User: The target is acyl carrier protein from Alphaproteobacteria.

Target sequence: MNILKVVQEIVAGQISRDPAEITEKTSLEEAGYDSLDVLETIFAIEERFKIRVPFDANDPRVKELKTVGDIARIVESALGEKAPA

Starting minibinder: SPEAARERQAQKNAVFRDKMIRELRALKELVLPEHEPTVDRLIRMLQTVDLNDQAELLGTIVEVQMGYRELKAKVRERLAQ

All structures and binding effects here are computed predictions, not measurements.

What do the binder mutations Y68K and R69Y do?

Expert: This candidate is predicted to bind more tightly than the start and becomes the parent. On binder helix 3, R69 forms a salt bridge with target E46 but sits near the positive R52. Y69 instead lies against target K50, I51 and R52, hydrogen-bonding to the backbone of K50 as well as I51. Neither residue at 68 makes a steady contact, while binder E70 and K72 gain salt bridges to target R52 and E47, respectively. Relieving repulsion may help, though the mutations are not tested separately.

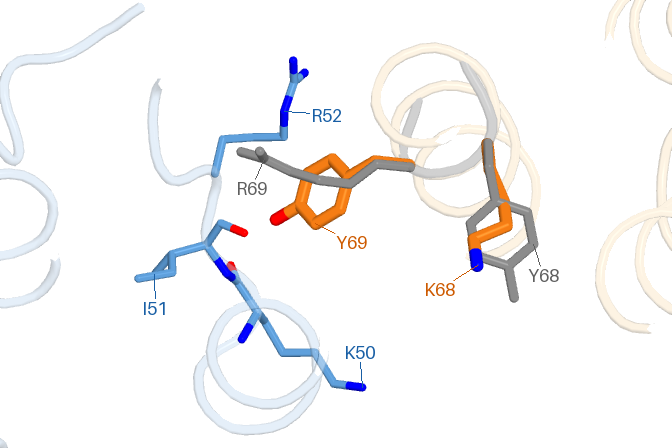
R69Y and Y68K beside target K50, I51 and R52, with old side chains gray, new ones orange and target residues blue. Here and below, any dashes link polar atoms that lie close in one sampled model; only those that persist from model to model count as bonds in the text.

User: What about I61A and M66A?

Expert: The pair is predicted to bind more tightly, and both mutations are carried forward. On helix 3, A61 still rests on target F43, and position 66 still only grazes R52. Binder Q65 gains hydrogen bonds to target E46 and E47, and binder K68 a salt bridge to E47. Smaller side chains may let the helix settle against this acidic patch.

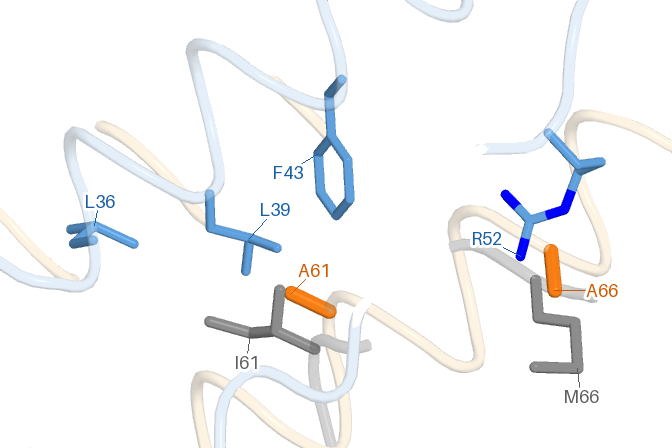
I61A and M66A with target L36, L39, F43 and R52.

User: How do G59E, Q65H and Y69R fare?

Expert: This candidate is predicted to bind more weakly, so the parent stays. Binder E59 reaches target A57, but H65 loses the hydrogen bond to E47, and binder K68 loses its salt bridge there. R69 regains target E46 while again placing positive charge beside R52, which may add to the cost.

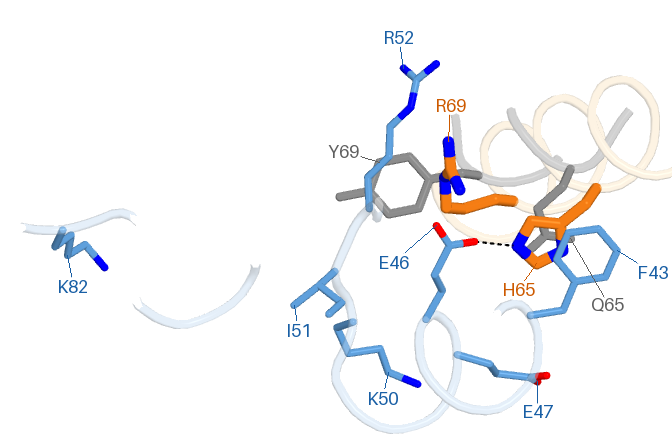
Y69R and Q65H with target F43, E46, E47 and R52.

User: And Q65Y with Y69L?

Expert: That combination is predicted to bind much more weakly. Binder Y65 stays on target F43 and hydrogen-bonds to its backbone, but gives up the bonds to E46 and E47. L69 touches only target R52, leaving K50 and I51. Either loss could matter.

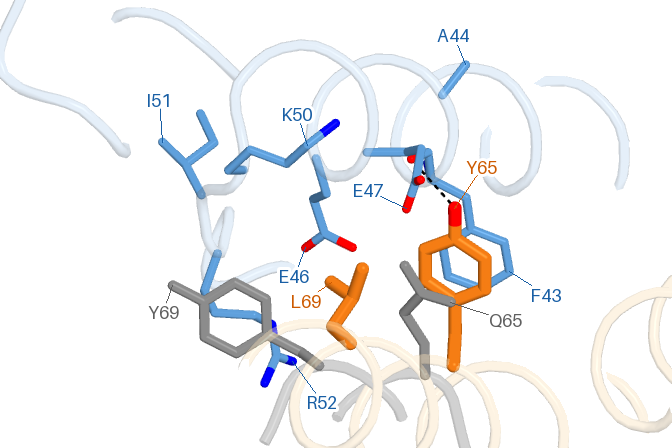
Q65Y and Y69L with target F43, E46, E47 and K50 through R52.

User: What happens with F16Y and Y69D?

Expert: The candidate is predicted to bind far more weakly, and its placement is too uncertain to describe. In the parent, F16 on helix 1 nestles against target L36, E40 and F43. An added hydroxyl may fit poorly there, or binder D69 may be repelled by target E46 and E47.

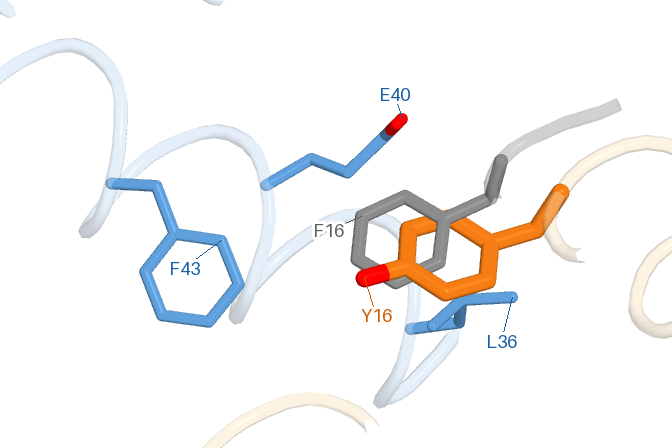
F16Y with target L36, E40 and F43.

User: What about A55L and A66E?

Expert: With these, the binder is predicted to bind much more weakly, with no reliable docking arrangement. In the parent, the backbone of A55, early in helix 3, hydrogen-bonds to target N58, while A66 just brushes target R52. Those light contacts do not explain so large a drop.

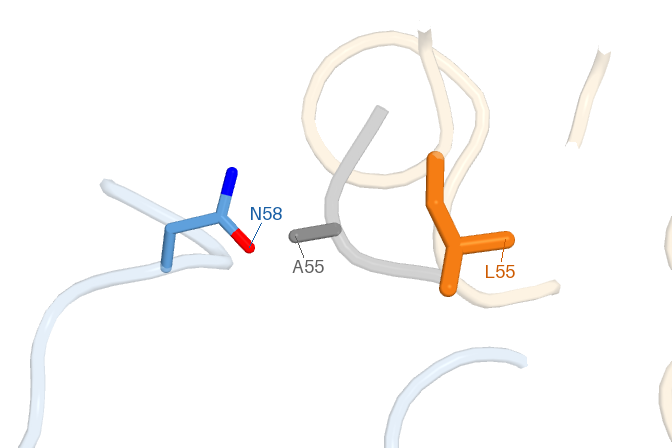
A55L near target N58, overlaid on the parent's pose.

User: How about Q9E and Y69E?

Expert: This pair is predicted to bind far more weakly. On helix 1, Q9 hydrogen-bonds to target D34, whereas E9 puts a like charge beside it. Binder E69 loses the tyrosine's hold on the target loop from K50 to R52. Extra negative charge plausibly suits neither spot on this acidic surface.

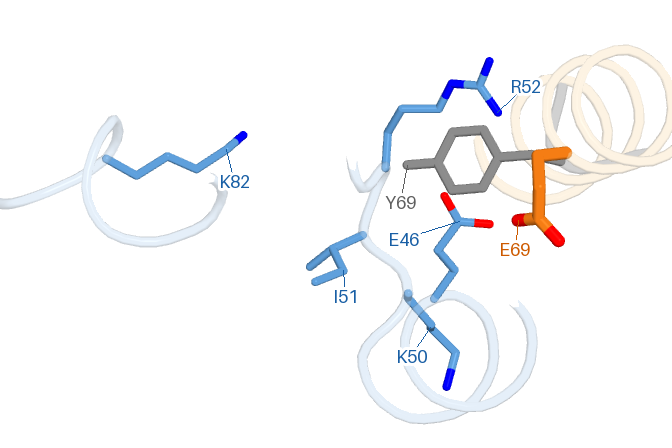
Y69E with target E46, K50, I51 and R52.

User: What do L57F, L58V and Y69I do?

Expert: They give a candidate predicted to bind more weakly. On helix 3, F57 only skims target L36, and the shorter V58 keeps A57 but loses S35 and L36. Binder V62 shifts from target L39 to F43, and I69 lies against E46 and E47 instead of the loop. Poorer coverage of the target's leucines may contribute.

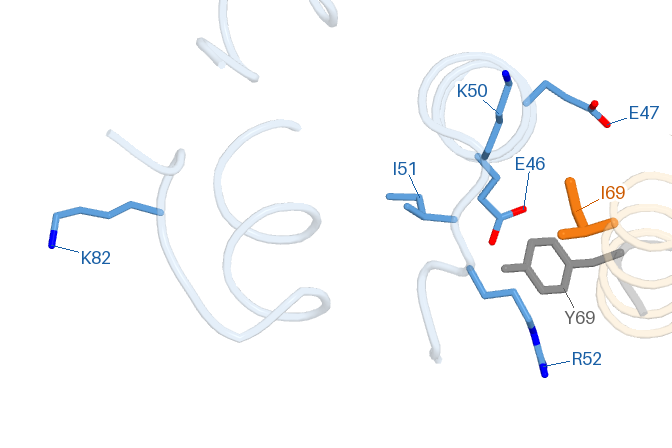
Y69I with target E46, E47 and K50 through R52.

User: And Q9R, K12M and L58S?

Expert: This candidate is predicted to bind much more weakly, and its contacts cannot be assigned reliably. M12, on helix 1, cannot form the salt bridges K12 makes with target D34 and D37. S58 lacks the leucine bulk that covers target S35, L36 and A57, and R9 replaces a hydrogen-bond partner of D34. Their shares of the loss are unclear.

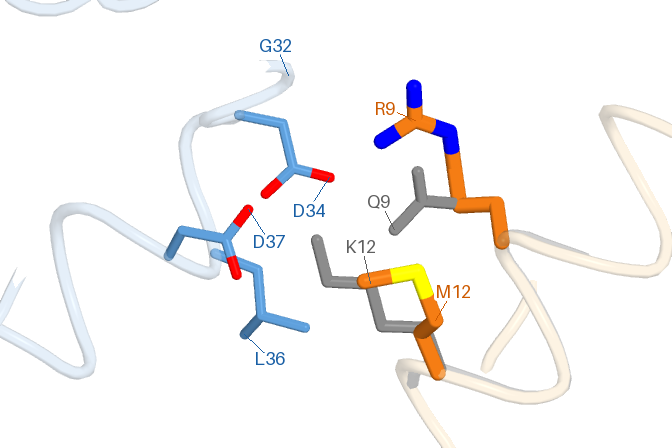
K12M and Q9R near target D34 and D37, overlaid on the parent's pose.

User: What about Q9Y with V62I?

Expert: The result is predicted to bind more weakly. Binder I62, on helix 3, keeps target L39 and also reaches F55, D56 and A57, but Y9 loses the hydrogen bond to D34. That loss may outweigh the added packing, or the larger isoleucine may itself fit less well.

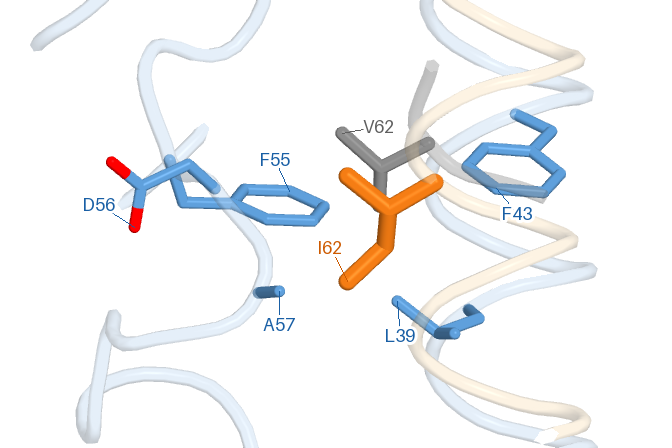
V62I with target L39, F43, F55, D56 and A57.

User: How do A55S and Y69W compare with the parent?

Expert: The candidate is predicted to bind more weakly. Binder W69 still covers target K50, I51 and R52 but lacks the tyrosine's hydrogen bond to the K50 backbone. Binder position 55 loses its bond to target N58, and Q65 its bond to E47. The larger ring apparently does not make up for these losses.

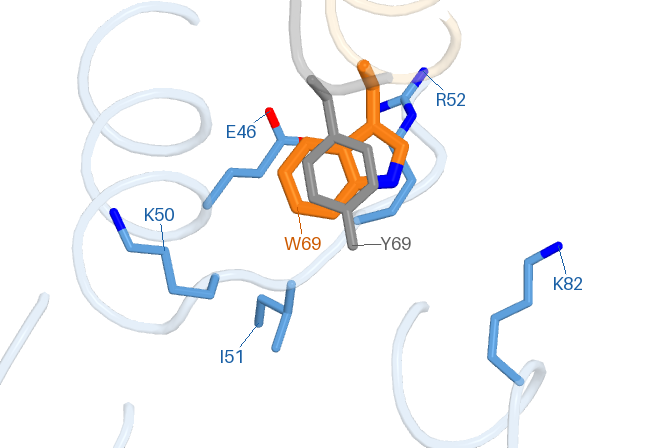
Y69W with target E46, K50, I51 and R52.

User: What happens with K12T and A55T?

Expert: This one is predicted to bind far more weakly, with no dependable position on the target. Threonine at binder position 12 is short and neutral, so it cannot keep the salt bridges to target D34 and D37. T55 may also disturb the backbone bond to target N58.

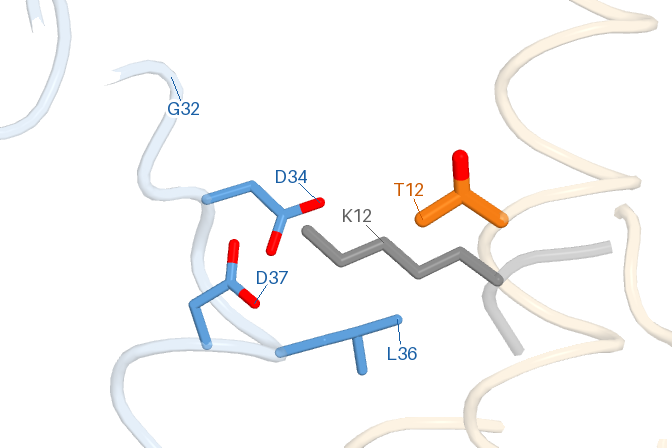
K12T with target G32, D34, L36 and D37.

User: And Q47E, A55P and Y69M?

Expert: This candidate is predicted to bind more tightly and becomes the parent. Binder M69 trades the tyrosine's hydrogen bond and its contacts with target I51 and R52 for packing along E46, E47 and K50. Binder K72 now also leans on target E47. P55 keeps the backbone bond to target N58, and its rigid ring may steady the start of helix 3. Binder position 47, on helix 2, has no lasting contact before or after. No mutation can be credited alone.

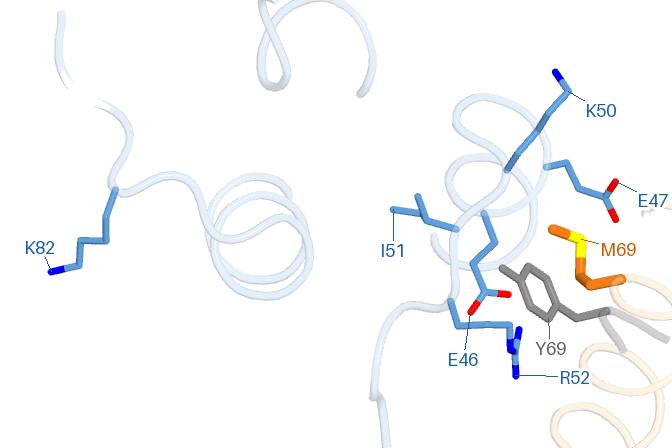
Y69M with target E46, E47 and K50 through R52.

User: What do K12Y, P55Y and L58Q do?

Expert: The mutated binder is predicted to bind much more weakly than the new parent, and its pose is uncertain. Y12 removes the charge that pairs with target D34 and D37. Q58 puts a polar amide where leucine meets target L36, L39 and A57, and Y55 adds bulk near N58. Any of these could hurt.

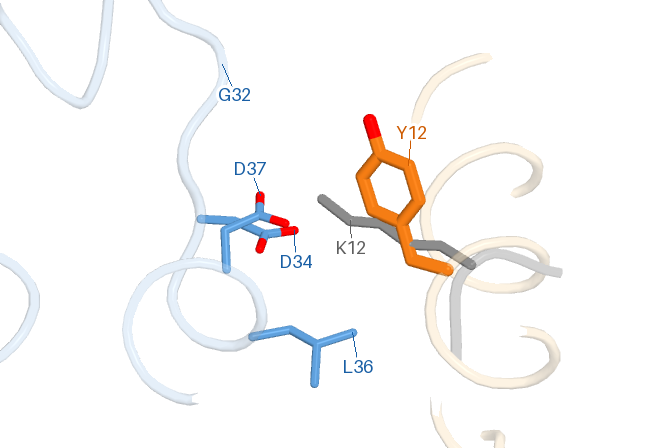
K12Y near target D34 and D37, overlaid on the parent's pose.

User: How about N13F, Q65S and R76W?

Expert: This set is predicted to bind far more weakly, leaving no trustworthy model of the complex. Serine is probably too short to span target F43, E46 and E47 as binder Q65 does. The new aromatic rings may also fit poorly where binder N13 grazes target L36 and binder R76 rests on target K50.

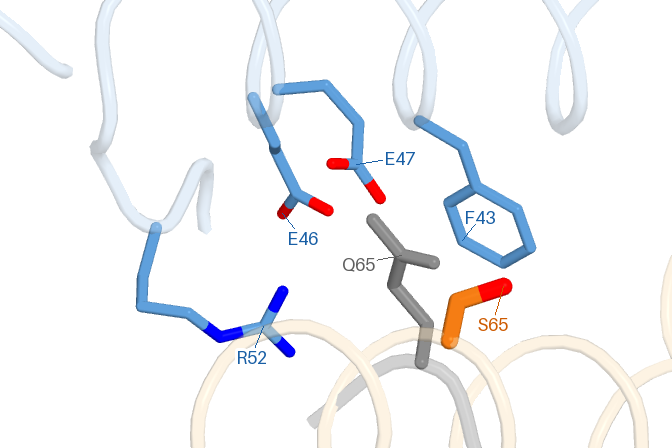
Q65S near target F43, E46 and E47, overlaid on the parent's pose.

User: What about P55I with V62I?

Expert: The pair is predicted to bind much more weakly, and no clear arrangement emerges. I55 replaces the proline beside target N58, and I62 adds bulk where valine meets target L39. Both candidates carrying V62I fall behind, but each has another mutation, so the cause remains open.

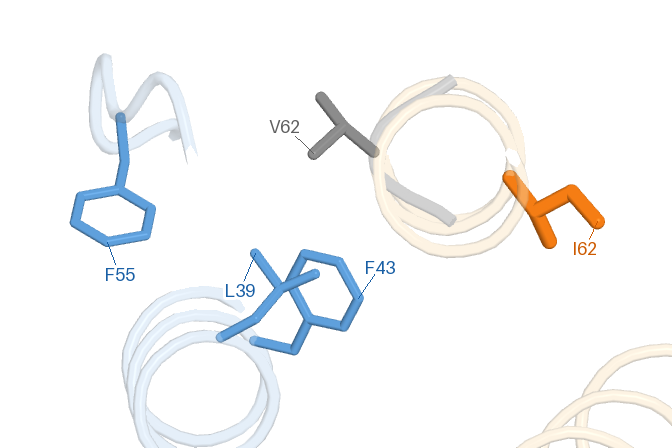
V62I near target L39, F43 and F55, overlaid on the parent's pose.

User: Which candidate ranks highest overall?

Expert: The one carrying Q47E, A55P, I61A, M66A, Y68K and R69M relative to the start. It is predicted to bind much more tightly than the starting minibinder, with a confidently modelled interface.

Final sequence: SPEAARERQAQKNAVFRDKMIRELRALKELVLPEHEPTVDRLIRMLETVDLNDQPELLGTAVEVQAGKMELKAKVRERLAQ

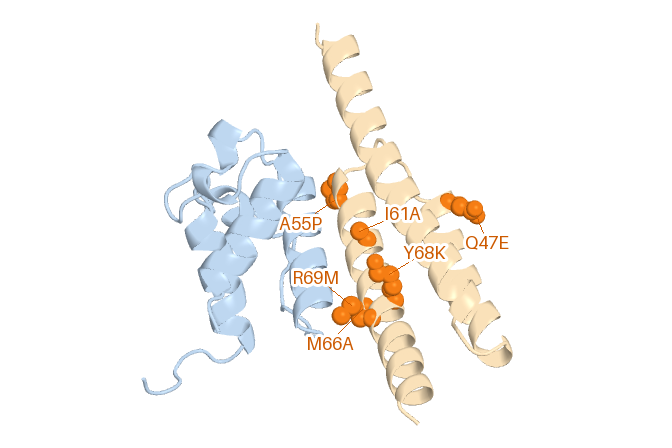
The final complex, with the target pale blue, the binder pale orange and side chains that differ from the start as orange spheres.

User: What does this target want from a binder?

Expert: The predictions favor hydrophobic packing flanked by positive charge, although combined mutations leave individual preferences tentative. On binder helix 1, K12 pairs with target D34 and D37, and K19 with E40. On helix 3, K68 and K72 pair with target E47, while Q65 supplies a long amide that hydrogen-bonds to E46 and E47. Between these sites, binder F16, M20, L58, A61 and V62 cover target L36, L39 and F43.

They also favor small side chains at binder positions 61 and 66, proline or alanine at 55, and methionine or tyrosine at 69. Hydrophobicity at 69 is no guarantee, since candidates with leucine, isoleucine or tryptophan there fall behind. The predictions argue against removing binder K12, replacing Q9 or Q65, making L58 smaller or polar, enlarging V62, or putting a charge at 69.